The target is an acylphosphatase from Lactonifactor.

Target sequence: MKIRQRLRIMESSNQKDLKIKLFFLADQMGLSGWIQHEAEGIVAAEIQGEEECLNLYLEQSMALYHISKERLICGPAKKGEAAREGLKIG

Starting minibinder: SSEFFERLFRIAKALYERARERGYDEVSQEDEESLFRMVEERMEEMGDFGESEEPFEERIRRVEAAGEDASILLSLLRRILSIYRRRRRA

Backbone model:
Amino acid sequence: MKIRQRLRIMESSNQKDLKIKLFFLADQMGLSGWIQHEAEGIVAAEIQGEEECLNLYLEQSMALYHISKERLICGPAKKGEAAREGLKIG
Amino acid sequence: SSEFFERLFRIAKALYERARERGYDEVSQEDEESLFRMVEERMEEMGDFGESEEPFEERIRRVEAAGEDASILLSLLRRILSIYRRRRRA
């Protein structure tokens, strides 16, 4: 089942490449959506894919890039949209 | 692997297209530095993977041949190839 989930991640002061890393991993896992800097120190994204794949993406992102739970804010999962293809970066 | 270079091409292109949509003549220095740092880290983790660079060189040639004003994209792609070649010699 495809889901769509909004994310916000606070960057640590020494981790300015988080947007690029999150894009690379999402692309590697075949997910779609967008990832961008929303404001200074905040990366926002909306990622879509199979529910199991998206959950693994979140787990691997936190583990690989040392993102603590308090730095990651997840919105509610929504039903995926067929028109959302590809992955964009801002 | 060739999948690795394909992903690098896709992210370089995504950064370039975003800059073009905003009317900029270049990708920001922060985004370039983040991309190349990620590339260095990933190639270091993989070690010498003996990968043929020919598919990536072909992509560069196709960008050149398309006649689009894509000097920024070409600069990104050539820098990635340069990083790979330095790693392969080490």

All the structures and binding effects described here are computed predictions, not measurements.

What does E21R, in the binder's first helix, do to the starting design? It is predicted to boost binding. Glu21 has no steady partner, whereas Arg21 hydrogen-bonds to the backbone of target Ile89, probably because arginine is longer and can donate hydrogen bonds. Nearby, binder Arg18 gains a hydrogen bond to the backbone of target Gly90, though it also comes close to the like-charged target Lys19. This variant becomes the parent, the design on which further mutations are made.

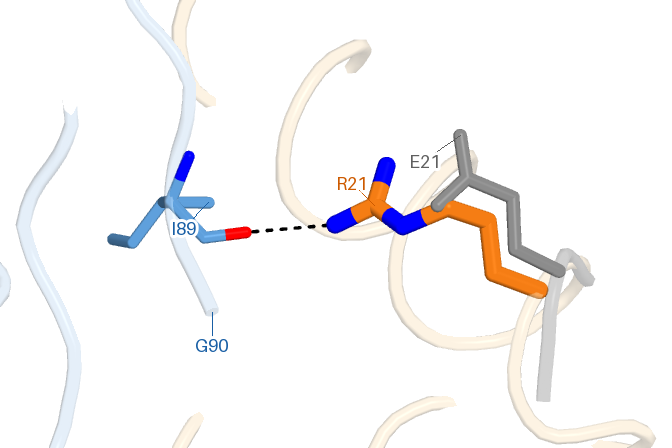
E21R beside target Ile89 and Gly90, with the old side chain in gray, the new one in orange and target residues in blue. These views use one predicted model apiece and draw its polar contacts as dashes; a bond that most other predictions lack is treated as absent in the text.

How does L8K, earlier in the same helix, fare? It ranks far worse than the parent. Binder Leu8 rests against target Phe24, and with lysine there the binder cannot be placed reliably. The likely cause is the cost of putting a charge into a hydrophobic contact.

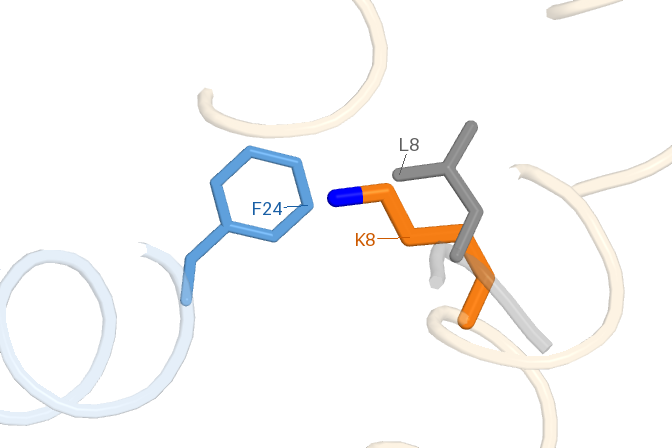
L8K with target Phe24.

What about reversing a first-helix charge with R18D? The predicted effect is positive. Asp18 gives up the hydrogen bond to target Gly90 but sits against both Ile89 and Gly90. It also removes the positive charge next to target Lys19, and relief of that repulsion plausibly explains the gain. The parent now carries E21R and R18D.

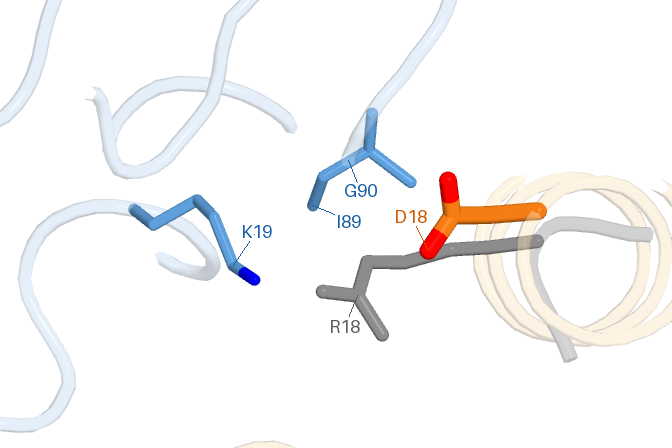
R18D with target Lys19, Ile89 and Gly90.

What happens with R22I, one turn farther along? The mutation is predicted to be harmful. Binder Arg22 only grazes target Gly90, and isoleucine finds no lasting contact. Elsewhere, binder Arg7 loses its hydrogen bonds and Leu8 leaves target Phe24, but the local contacts offer little explanation.

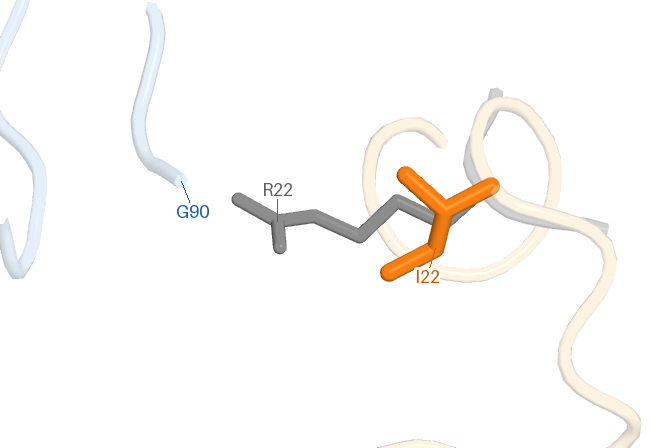
R22I with target Gly90.

Does adding a hydroxyl with F4Y matter? It is predicted to be harmless, with no gain either, so the parent stays. Both rings lie against target Phe24 from the start of the first helix. The binder's Arg7 hydrogen bonds and Leu8 contact vanish here too, so those losses need not bring a penalty.

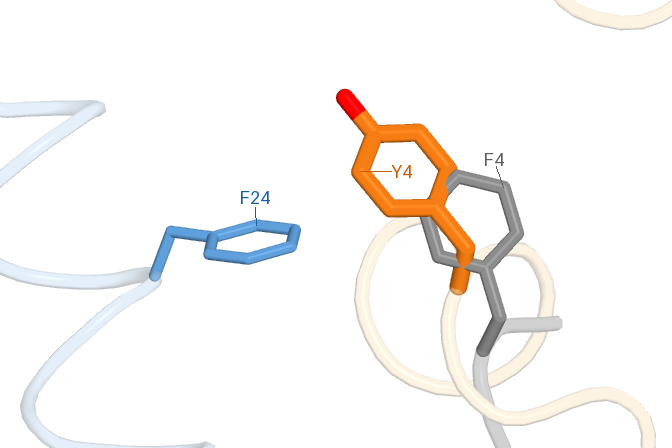
F4Y with target Phe24.

What does A14V do in the middle of the first helix? It is predicted to destabilize the complex severely. The methyl group of binder Ala14 meets target Phe23, while the valine variant has no dependable binding geometry. A branched side chain may not fit here, and valine is also less suited to a helix.

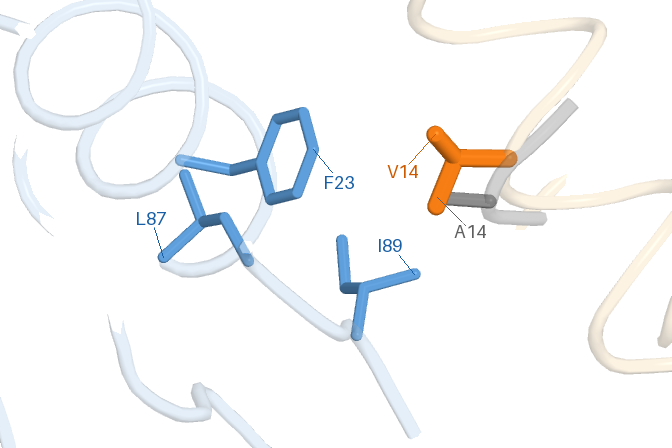
A14V with target Phe23, Leu87 and Ile89.

How do R7E and L8A perform together? The pair ranks worse. In the parent, Arg7 lies along target Phe24 and Gln28, hydrogen-bonding to Gln28 and to the Phe24 backbone. Glu7 keeps only the packing against Phe24, while binder Ala8 and Phe4 both fall out of contact. Thinner coverage of the target's ring is a reasonable explanation, though neither mutation can be blamed alone.

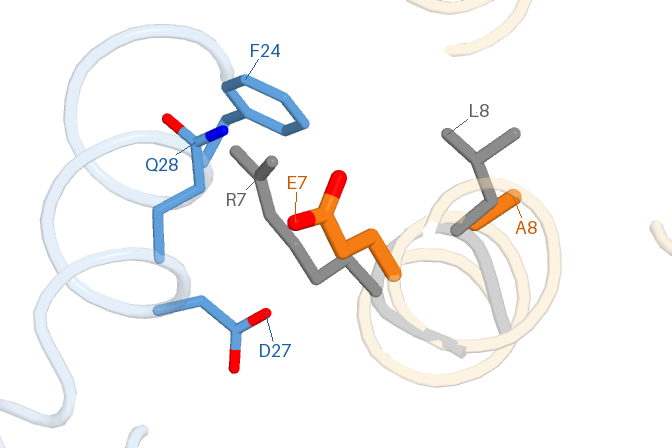
R7E and L8A with target Phe24, Asp27 and Gln28.

In the second helix, what comes of S34L? It is predicted to diminish binding. Binder Ser34 touches target Asp17 and Ile20, and leucine keeps these neighbors while adding Lys16. More contact is not always better: a bulky nonpolar group may be a poor match for this charged edge of the site.

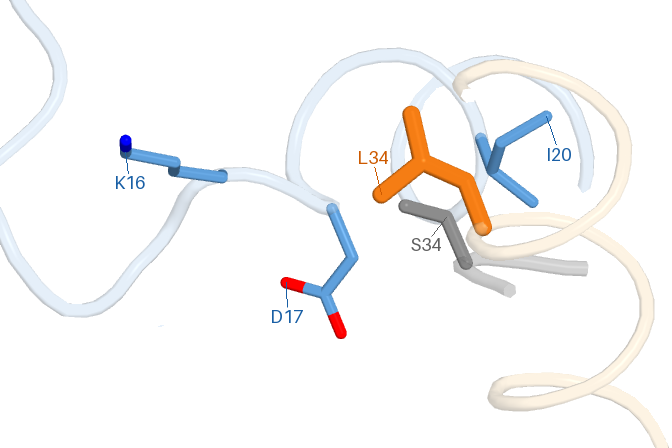
S34L with target Lys16, Asp17 and Ile20.

What if R7W puts an aromatic ring in the first helix? The variant ranks about the same and is not kept. Trp7 still covers target Phe24 and Gln28, without arginine's hydrogen bonds. Its broad surface may make up for them.

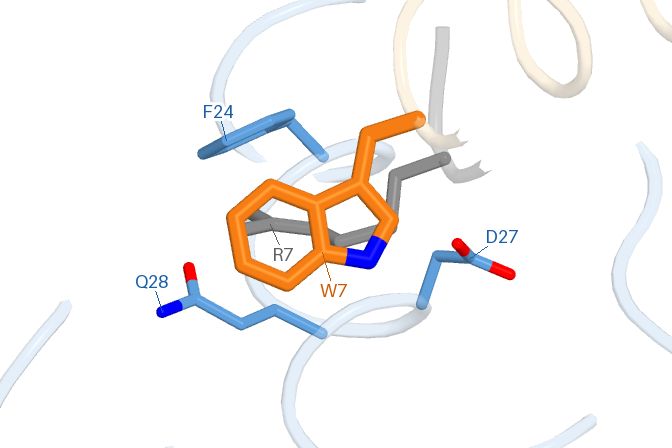
R7W with target Phe24, Asp27 and Gln28.

What follows from shortening two second-helix side chains with E30D and R37Q? The predicted effect is negative. Binder position 30 loses a faint contact with target Lys16, while Gln37 brushes target Asp17 much as arginine does. The binder's Arg7 hydrogen bonds and Leu8 contact also go, but that happens harmlessly with F4Y, so the cause is unclear.

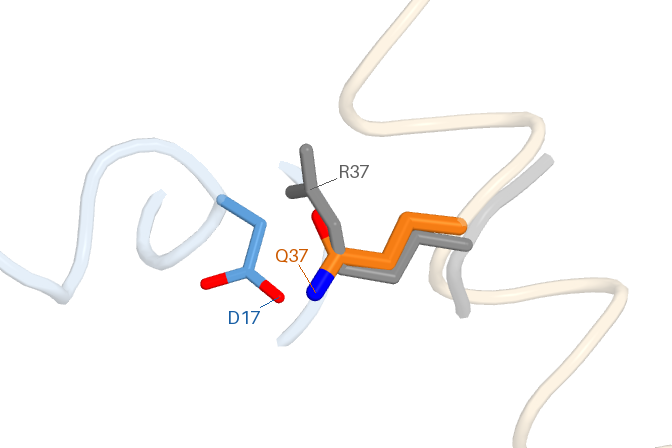
R37Q with target Asp17.

Back in the first helix, where does L8Y with I11M rank? Far worse than the parent. Tyr8 still meets target Phe24, but position 11 trades target Ile20 for Phe24 while keeping Phe23, and binder Phe4 loses its hold on Phe24. The new side chains may crowd that ring and leave Ile20 less covered, although their effects cannot be separated.

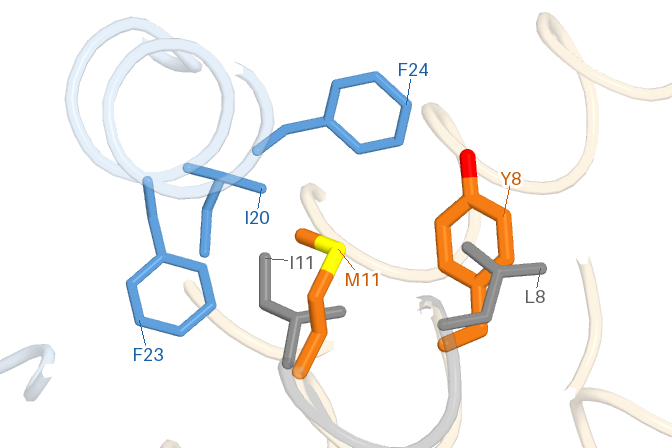
L8Y and I11M with target Ile20, Phe23 and Phe24.

How does the complex respond to L15R? The mutation is predicted to be very harmful. Leu15, in the binder's first helix, nestles against target Ile20 and Ile89, and the arginine variant yields no trustworthy placement. Those two isoleucines presumably need a nonpolar partner and offer nothing to offset a buried charge.

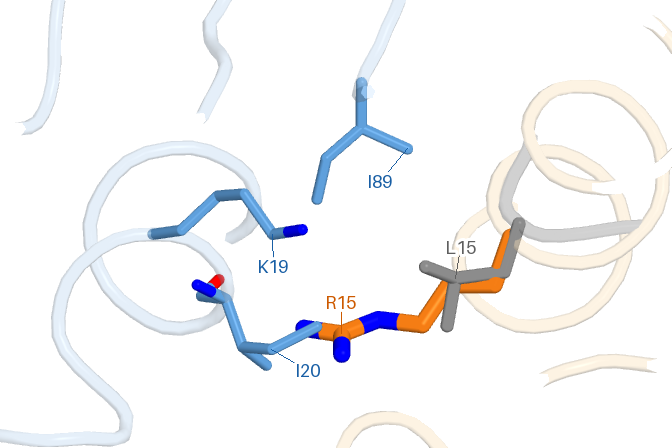
L15R, with the variant laid onto the parent's pose, beside target Lys19, Ile20 and Ile89.

What does R7M do? It is predicted to destabilize the complex. Like tryptophan, methionine keeps the packing with target Phe24 and Gln28 and loses the hydrogen bonds. Unlike tryptophan, it may be too slender to compensate with surface contact.

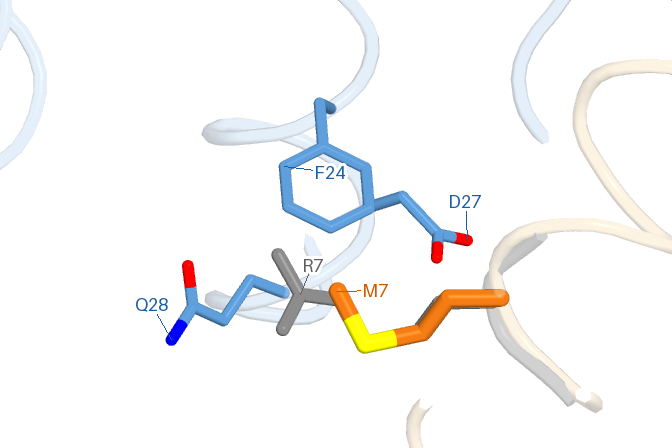
R7M with target Phe24, Asp27 and Gln28.

What about a long, flexible side chain, as in A14K? The predicted effect is strongly negative. Lys14 stays against target Phe23 and even hydrogen-bonds to the backbone of target Leu87, while contacts rearrange around binder Arg7, Leu8 and Ile11. Taken with A14V, this suggests that extra bulk here disturbs how the helix sits.

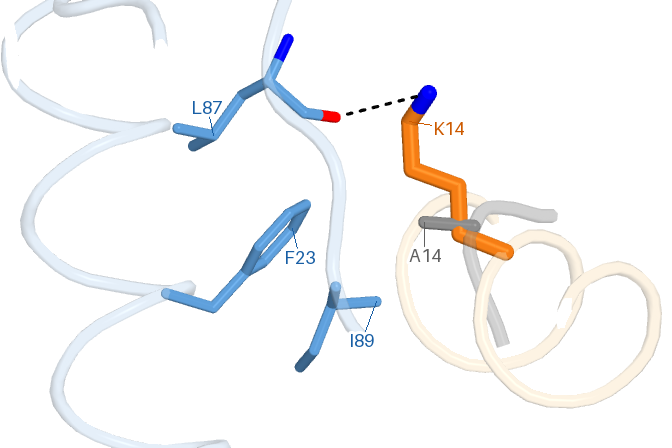
A14K with target Phe23, Leu87 and Ile89.

How do D18S and R42E, one in each helix, turn out? Together they are predicted to stabilize the complex. Ser18 hydrogen-bonds to the backbone of target Ile89, where aspartate only made packing contact, and Glu42 leans on target Phe24 as arginine did. Binder Ser34 also gains a hydrogen bond to target Asp17, and binder Arg10 settles against target Asp27. Serine's small hydroxyl group may suit the target's backbone, but neither mutation is tested alone. Both join the parent.

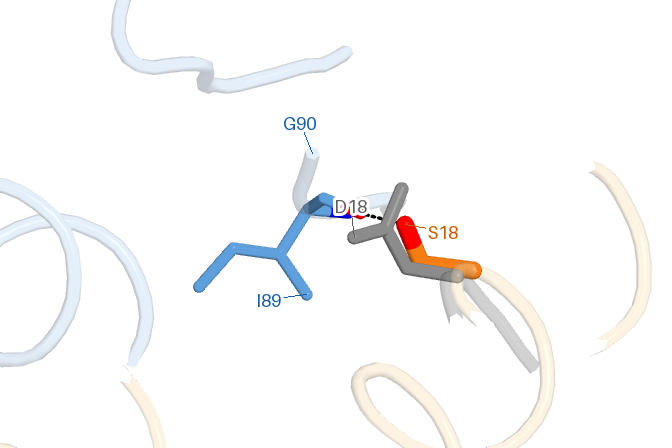
D18S with target Ile89 and Gly90.

What is the effect of A14Q with R22E? The combination is predicted to diminish binding. Gln14 reaches target Lys88 as well as Phe23, and position 22 loses its glancing contact with target Gly90. The binder's newly gained Arg10 packing and Ser34 hydrogen bond disappear. Bulk at position 14 may again be costly, though losing Arg22 could also contribute.

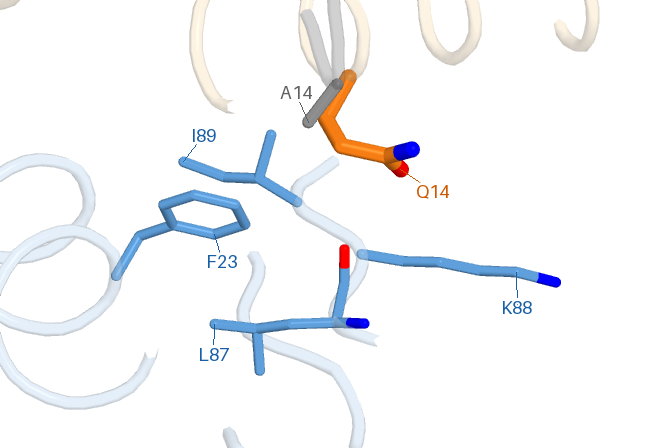
A14Q with target Phe23, Leu87, Lys88 and Ile89.

Does swapping a ring for an aliphatic side chain with F4L change anything? The predicted effect is neutral, and the parent keeps Phe4. Leucine also rests on target Phe24, suggesting that hydrophobic contact is enough here, aromatic or not.

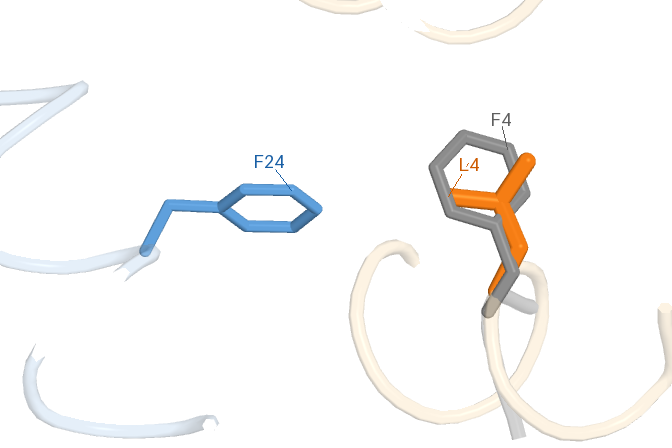
F4L with target Phe24.

The best design overall carries R18S (by way of aspartate), E21R and R42E. It ranks far better than the starting design, and its interface is predicted with confidence.

Final sequence: SSEFFERLFRIAKALYESARRRGYDEVSQEDEESLFRMVEEEMEEMGDFGESEEPFEERIRRVEAAGEDASILLSLLRRILSIYRRRRRA

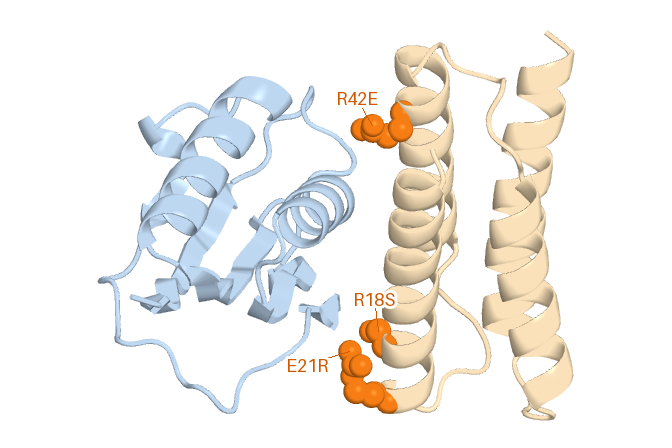
The final complex, with the target in pale blue, the binder in pale orange and the side chains that differ from the start as orange spheres.

So what does this target want from a binder? The predictions favor a closely fitted nonpolar face over target Ile20, Phe23, Phe24 and Ile89. Binder Leu8, Ile11, Ala14 and Leu15 supply it, along with the untested Met38. Position 14 does best as a small alanine, whereas position 4 accepts phenylalanine, tyrosine or leucine. At position 7, either a hydrogen-bonding arginine or a broad tryptophan suits target Phe24 and Gln28.

Around that core, the predictions favor hydrogen bonds to the backbone of target Ile89, from a small, uncharged serine at binder position 18 and a long arginine at 21. Salt bridges complete the modeled rim, joining binder Arg10, Asp31, Arg37 and Glu41 to target Asp27, Lys19, Asp17 and Lys21, respectively. Binder Ser34 is preferred to leucine, Arg22 is best left alone, and Glu42 is at least compatible with the site. The changes to avoid are positive charges at binder positions 8 and 15, added bulk at 14, and a positive side chain at 18, beside target Lys19.